The target is a GST N-terminal domain-containing protein from Neoheterodontei, possibly just one domain of it: MVLEFYYDLLSQPCRAVYLFLKAAGIKFEPKVIDLMKGENYNPEFLKKNPFHKVPLIDDGGFILAESVTIMRYIAIQYKLPEHWYPRADVRAQARVDEFLNWQHLCVRKPCMELYHSVFQGSIGIGRFTKQPLVQEKVHRAREEIAKCVTHIANHYLNGKPFIAGDYISAADVLGVCELAQIAAVGEEASYANNRIVVAWMERVKSKLQPHYDECMRKLDGFKKMNEDANAEMAWVVSQIAARSGEGPNSTRGDRGILHQSGCRYDK

The starting design is a 76-residue minibinder: SAEARAEFLEDRTKGVVEFIELAEFVESEPSREVDRLLAKAQKLLAEAGGDEDLLQQVKELLNEIEEIFNEMMRFN

The two are predicted to dock like this:
């Protein structure tokens, strides 16, 4: 029986399941789905998940979606150490589940809105069609992330080293992966100003090495693409400002005009 | 002016073509719908001249294309 894992490491819930499997030493057959090419909409993949979402597992014909449910299933089915997902203590389990369910709307949703809004202007369709970045969406997402970071620090961690207590759990793996997504678009200031959250993220990263750095390589490459696109834009703006006698450094740099250097996938 | 609007829509249409070529999306129902909408937008744009009703239809088709790509590029 071979566990098949359908994923793309650009996706934060996929990184969470990846790290969970690797940290637990669970062998799996990798089934990479290229989200940037829309492979999740491929008719063959839709036969397994008509909602076109990753992560997805196929465990000997048992197909399961939803990262939270997948991690719970793996902990139970493969008898993982209790700290990953408690099964003997209902109240400890409830604390892990509380965070895992809370984060869908309070962490993932605003992080995805921020990520997607910025991405569209840097290397997405909006850059190529010269559509303006919707600043209101970016500002609202930043505000919601600041609230969730404060809540994680003060309520969930509350002096503890990990969300559920003294030991790392599925809650920590998912929470760190969710927040780490926005670094790909240069928005890490949304969590980096909170020293408690930064320290927690580093503790979780340390516990997950070497797998953490391995799983982050694709997102780091995507971050570099966004940085290069934005740097090319800043240079263009500085050339326009030099013609008018203005300084080159506006903190309100334009996005979505430059497309040549960040768009060569065939290399 | 109608001429300026037509030129802007032509530039948007070229941007869509460039994105499609670079992204190399796999064949799928969304990618086929984009192809259909793009072909229609290109045909209407070529016919429009200064016809504001046709230019508005082109704009709406391009908006639909961009929305399809926005949805495809969501990572959950």
């Amino acid at each position: 029986m071979v566990l098949e894992f359908y994923y793309d490491l650009l996706s934060q819930p996929c990184r969470a399941v990846y790290l969970f499997l690797k940290a637990a030493g669970i062998k799996f057959e990798p089934k990479v789905i290229d989200l940037m090419k829309g492979e999740n909409y491929n008719p063959e993949f839709l036969k397994k998940n008509p909602f076109h979402k990753v992560p997805l597992i196929d465990d000997g014909g048992f197909i399961l979606a939803e990262s939270v449910t997948i991690m719970r299933y793996i902990a139970i089915q493969y008898k993982l150490p209790e700290h990953w997902y408690p099964r003997a203590d209902v109240r400890a389990q409830a604390r892990v589940d509380e965070f895992l369910n809370w984060q869908h709307l309070c962490v993932r949703k605003p992080c995805m809105e921020l990520y997607h809004s910025v991405f569209q202007g840097s290397i997405g369709i909006g850059r190529f069609t010269k559509q303006p970045l919707v600043q209101e969406k970016v500002h609202r997402a930043r505000e919601e992330i600041a609230k969730c970071v404060t809540h994680i620090a003060n309520h969930y961690l509350n002096g503890k080293p990990f969300i559920a207590g003294d030991y790392i759990s599925a809650a920590d793996v998912l929470g760190v992966c969710e927040l780490a997504q926005i670094a790909a678009v240069g928005e890490e200031a949304s969590y980096a100003n909170n020293r408690i959250v930064v320290a927690w993220m580093e503790r979780v990263k340390s516990k997950l090495q070497p797998h953490y750095d391995e799983c982050m390589r694709k997102l780091d490459g995507f971050k570099k693409m966004n940085e290069d696109a934005n740097a090319e834009m800043a240079w263009v703006v500085s050339q326009i400002a030099a013609r008018s006698g203005e300084g080159p450094n506006s903190t309100r740099g334009d996005r979505g005009i430059l497309h040549q250097s960040g768009c060569r996938y065939d290399k | 002016s109608a001429e300026a609007r037509a030129e802007f829509l032509e530039d948007r249409t070229k941007g869509v073509v460039e994105f499609i070529e670079l992204a190399e999306f796999v064949e799928s129902e969304p990618s086929r719908e984009v192809d259909r909408l793009l072909a229609k937008a290109q045909k209407l744009l070529a016919e429009a001249g200064g016809d504001e009703d046709l230019l508005q239809q082109v704009k709406e088709l391009l908006n639909e294309i961009e929305e399809i790509f926005n949805e495809m590029m969501r990572f959950n």

The binder's first helix lies against target Gly124, Ile125 and Phe128, and the loop that follows runs past target Lys37 and Tyr41. Its third helix meets target His116, Phe119 and Thr129, while its tail sets Phe75 among target Leu10, Leu35, Met36 and Tyr115. All structures and binding outcomes here are computed by a prediction model, not measured. Each mutant is built from and compared with the reference, the best design so far.

Glu71Tyr leaves predicted binding about the same. The third-helix glutamate only grazes target Tyr41, whereas tyrosine rests against target His52 and hydrogen-bonds to it. Possibly offsetting this, binder Asn70 loses its backbone hydrogen bond to target His116, and binder Phe75 loses touch with target Met36. The starting design remains the reference.

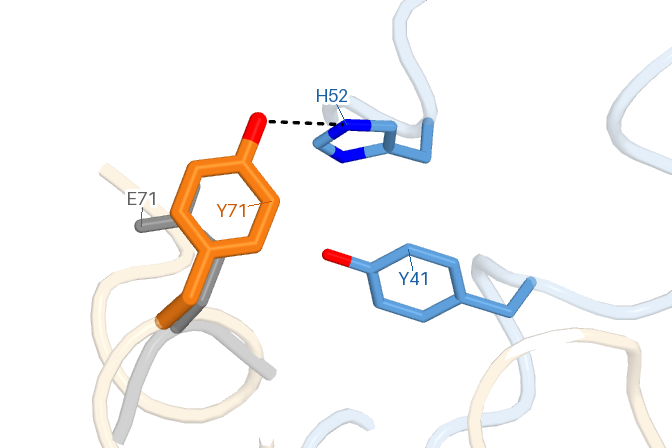
Glu71Tyr beside target Tyr41 and His52, with the old side chain in gray, the new one in orange and target residues in blue. Each close-up shows one of several predicted models, with close polar atoms joined by dashes; some don't hold up in repeat predictions, and the text doesn't count them.

Leu22Lys is expected to enhance affinity, and becomes the reference. Both side chains lie against target Phe128 from the first helix. Lysine's long hydrocarbon stem can cover an aromatic ring while its charged tip stays in water, but no new contact explains the gain.

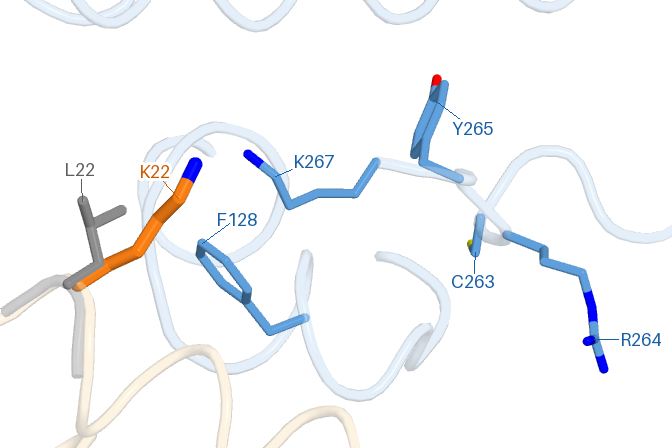
Leu22Lys with target Phe128, Cys263, Arg264, Tyr265 and Lys267.

Arg74Trp scores level with the reference and is not kept. At the end of the third helix, arginine forms a salt bridge with target Glu113 and a backbone hydrogen bond with His116. Tryptophan gives up both and leans on target Met112, Glu113 and His116, apparently an even trade of polar bonds for surface contact.

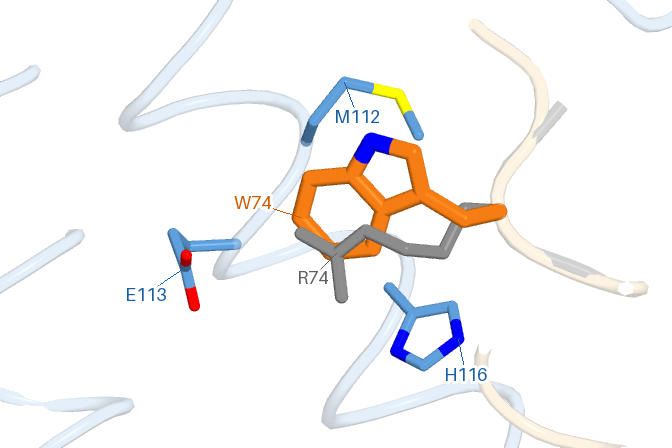
Arg74Trp with target Met112, Glu113 and His116.

With Asn76Arg, predicted binding is weaker. The binder's terminal asparagine only brushes target Lys53, Val54, Arg108 and Met112. Arginine presses against Lys53, bringing two positive charges together, and that repulsion is the likely cost. Asn76 stays.

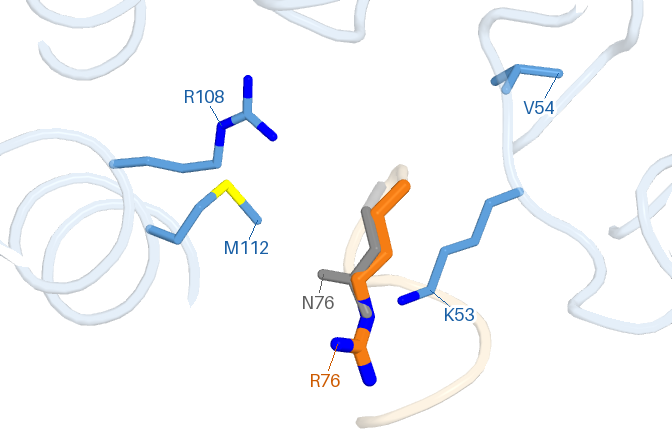
Asn76Arg with target Lys53, Val54, Arg108 and Met112.

Glu66Asp is expected to reduce affinity and is set aside. This third-helix glutamate hydrogen-bonds to target Thr129 and lies along both Thr129 and Ile125. Aspartate, one carbon shorter, keeps the bond but swaps the close fit for contact with target Gln131. Binder Phe19 also leaves target Gly124, while binder Phe8 and Arg12 meet target Lys130. Reach seems to matter here as well as charge.

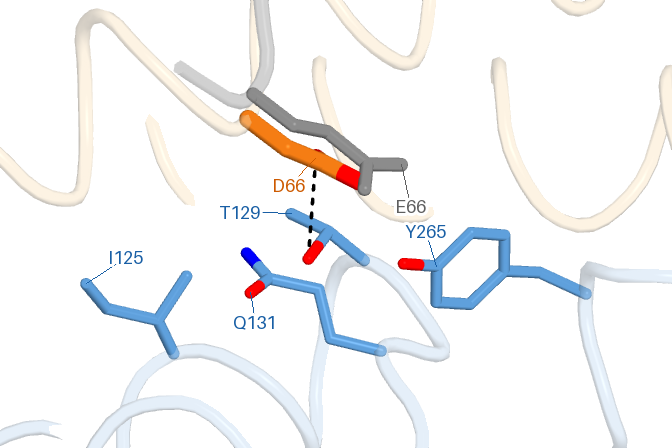
Glu66Asp with target Ile125, Thr129, Gln131 and Tyr265.

Glu18Lys/Phe25Gln/Pro30Arg scores far below the reference and is discarded. The model cannot place this mutant reliably, so only the old contacts offer clues: first-helix Glu18 against target Phe128, loop residue Phe25 against target Met36 and Lys37, and second-helix Pro30 against target Tyr41. Losing two nonpolar rings could be costly, but no single mutation can be blamed.

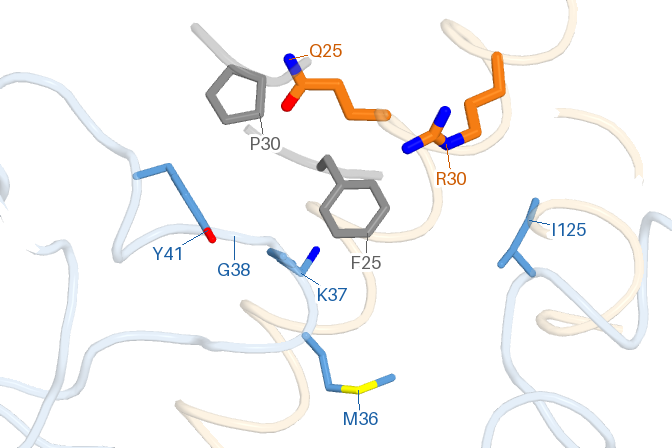
Phe25Gln and Pro30Arg, with the mutant laid onto the reference's pose, near target Met36, Lys37, Gly38, Tyr41 and Ile125.

For Val16Ile/Glu18Lys/Glu24Tyr, predicted binding is weaker, so the reference stands. In the first helix, isoleucine reaches target Thr129, which valine only skims, and Lys18 keeps the contact with target Phe128. In the loop, tyrosine gives up Glu24's salt bridge to target Lys37 and scarcely meets it. Binder Phe75 also parts from target Leu10. The lost charge pair is a plausible cause, though Glu18Lys has now appeared in two lower-scoring mutants.

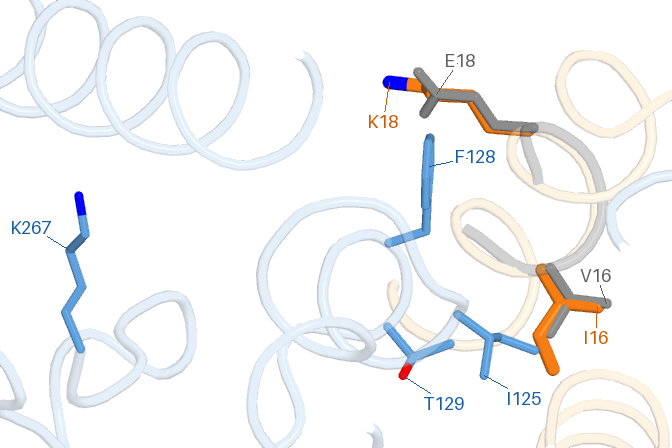
Val16Ile and Glu18Lys with target Ile125, Phe128, Thr129 and Lys267.

Phe8Glu/Lys22Leu/Ala23Gln makes little difference to predicted affinity and is not adopted. First-helix Phe8 has only a glancing contact with target Gln131, and glutamate finds no lasting partner. Leu22 returns to target Phe128. In the loop, where alanine hardly reaches the target, Gln23 hydrogen-bonds to the backbone of Met36 and uses its own backbone to bond with Lys37. These bonds may compensate for undoing Leu22Lys.

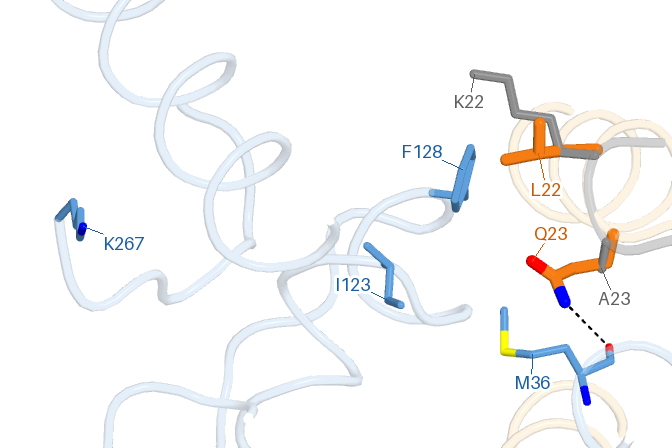
Ala23Gln and Lys22Leu with target Met36, Ile123, Phe128 and Lys267.

Asp11Glu scores about the same as the reference. This first-helix aspartate has no persistent contact with the target, and the longer glutamate just skims target Lys130, probably too lightly to matter. Asp11 stays.

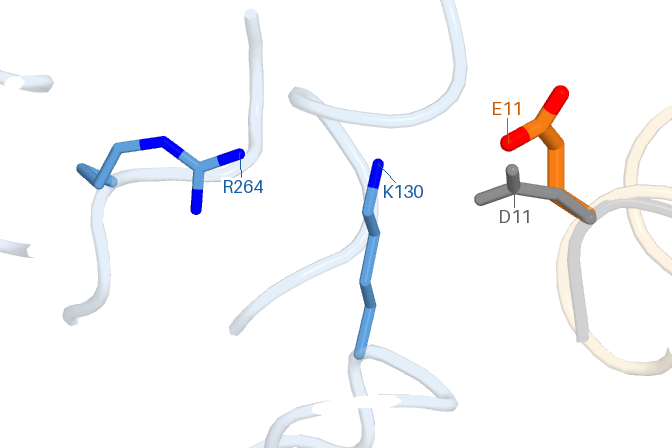
Asp11Glu with target Lys130 and Arg264.

Ala23Tyr scores above the reference and replaces it. Alanine sits at the fringe of target Met36 and Lys37. Tyrosine lays its ring against target Met36 and Phe128 and hydrogen-bonds to the backbone of Ile123, while binder Asn70 settles against target His116. A large ring with a polar tip seems well suited to this spot, bridging two nonpolar side chains and satisfying a backbone group at once.

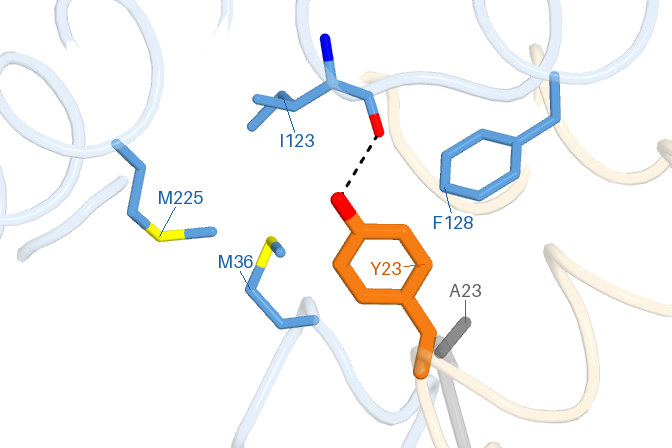
Ala23Tyr with target Met36, Ile123, Phe128 and Met225.

Arg12Phe/Glu24Leu/Met73Trp is expected to reduce affinity sharply and is dropped. In the first helix, Phe12 makes firmer contact with target Thr129 and Gln131 than arginine does. Loop residue 24 stays at the edge of target Lys37, now without its charge. In the third helix, Trp73 keeps methionine's contacts with target Met36 and Phe119, reaches Gly124 and hydrogen-bonds to the Met36 backbone. However, binder Asn70 loses its backbone bond to target His116, and binder Phe75 leaves target Phe119. These losses may contribute, but the contacts do not explain so large a fall.

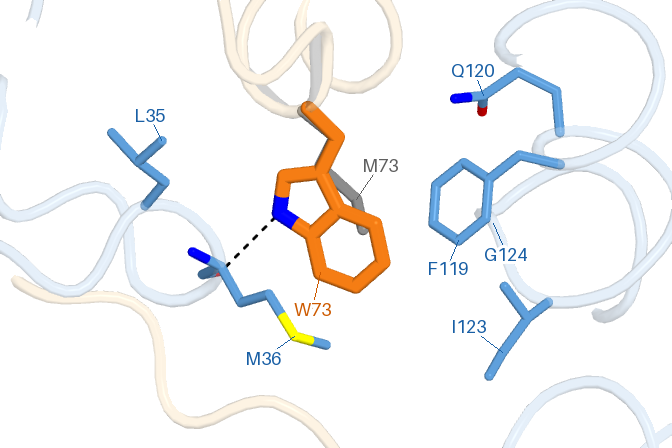
Met73Trp with target Leu35, Met36, Phe119, Gln120, Ile123 and Gly124.

With Ser28Tyr/Met73Trp/Asn76Gln, predicted binding is stronger, and this mutant becomes the reference. In the loop, serine meets only target Tyr41, while tyrosine extends across Tyr41, Asn42 and Pro43. Trp73 again bonds to the target Met36 backbone and nestles among Met36, Phe119, Ile123 and Gly124. At the tail, Asn76 has a backbone bond to target Lys53 and touches Met112; Gln76 lies along Lys53 and hydrogen-bonds to it without arginine's positive charge. Binder Asn70 gains a bond to target Gln120, though binder Glu66 leaves target Ile125. The credit cannot be divided, but Trp73 evidently fits a better design, which suggests that the previous mutant's fall involved its other mutations.

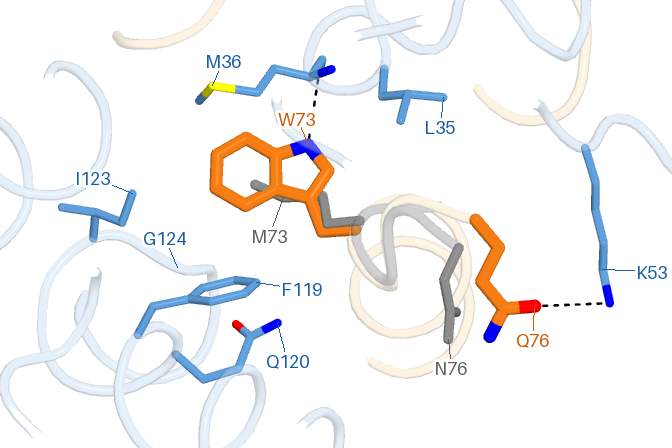
Met73Trp and Asn76Gln with target Leu35, Met36, Lys53, Phe119, Gln120, Ile123 and Gly124.

Gly15Leu/Glu66Tyr/Phe75Lys scores far below the reference and is not carried forward. Its position on the target is too uncertain to read new contacts. In the reference, first-helix Gly15 sits just off target Phe128 and Thr129, Glu66 bonds to Thr129, and Phe75 fills a pocket of target Leu10, Leu35, Met36, Tyr115, Phe119 and Phe222. A charge in that oily pocket is an obvious suspect, although added bulk at binder positions 15 and 66 could also hurt.

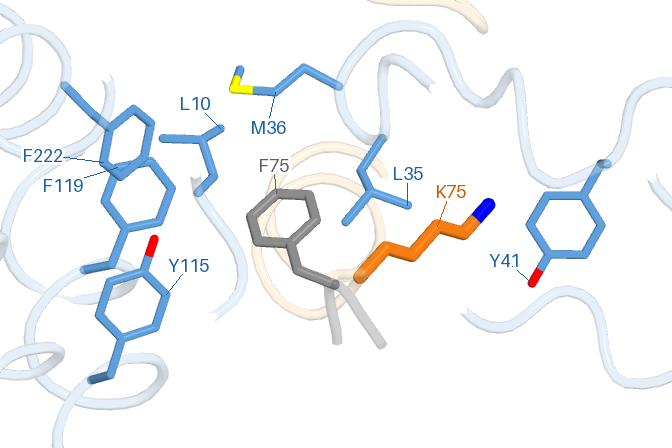
Phe75Lys with target Leu10, Leu35, Met36, Tyr41, Tyr115, Phe119 and Phe222.

For Glu29Asp/Pro30Ala/Glu66Trp, predicted binding is much weaker, and the reference holds. Again, no dependable binding arrangement emerges. Loop residue Glu29 only brushes target Tyr41, but the mutant also removes Pro30's ring from that tyrosine and replaces Glu66, the partner of target Thr129 and Gln131, with a bulky aromatic. Either loss could account for the result.

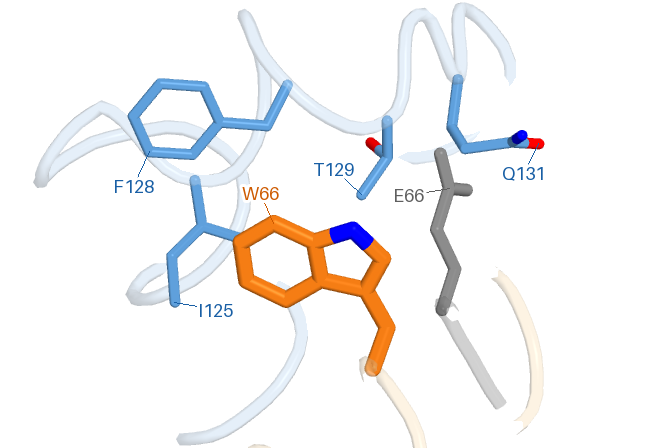
Glu66Trp with target Ile125, Phe128, Thr129 and Gln131.

The best design overall carries Leu22Lys/Ala23Tyr/Ser28Tyr/Met73Trp/Asn76Gln, has a confidently modelled interface and is predicted to bind far better than the start: SAEARAEFLEDRTKGVVEFIEKYEFVEYEPSREVDRLLAKAQKLLAEAGGDEDLLQQVKELLNEIEEIFNEMWRFQ

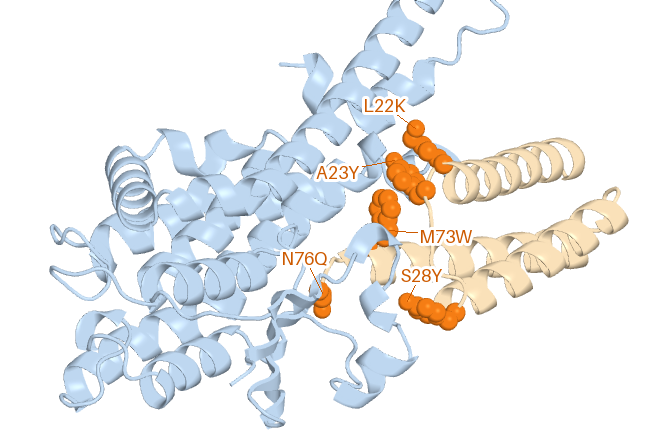
The final complex, with the target in pale blue, the binder in pale orange and side chains that differ from the start as orange spheres.

For this target, the predictions favor aromatic side chains on its nonpolar surfaces, supported by well-placed hydrogen bonds. Binder Phe75 occupies the pocket around target Leu35, Tyr115 and Phe119, with Trp73 alongside, while binder Phe19 and Phe69 cover target Ile125. Tyrosine at binder position 23 and lysine at 22, both against target Phe128, are the mutations that help on their own. Along the loop, the favored design keeps Phe25 against target Lys37, Val26 bonded to that residue's backbone, and Tyr28 and Pro30 on target Tyr41.

Among polar contacts, the predictions favor a full-length glutamate at binder position 66 for target Thr129, Asn70 for target His116 and Gln120, and a neutral amide at 76 beside target Lys53. They argue against a positive charge at 76 or a shorter acid at 66. With less certainty, since these mutations came in groups, they also discourage aromatics at 66, a charge at 75, and replacing binder Glu18, Glu24, Phe25 or Pro30. The changes tried at binder positions 11, 71 and 74 bring no predicted benefit.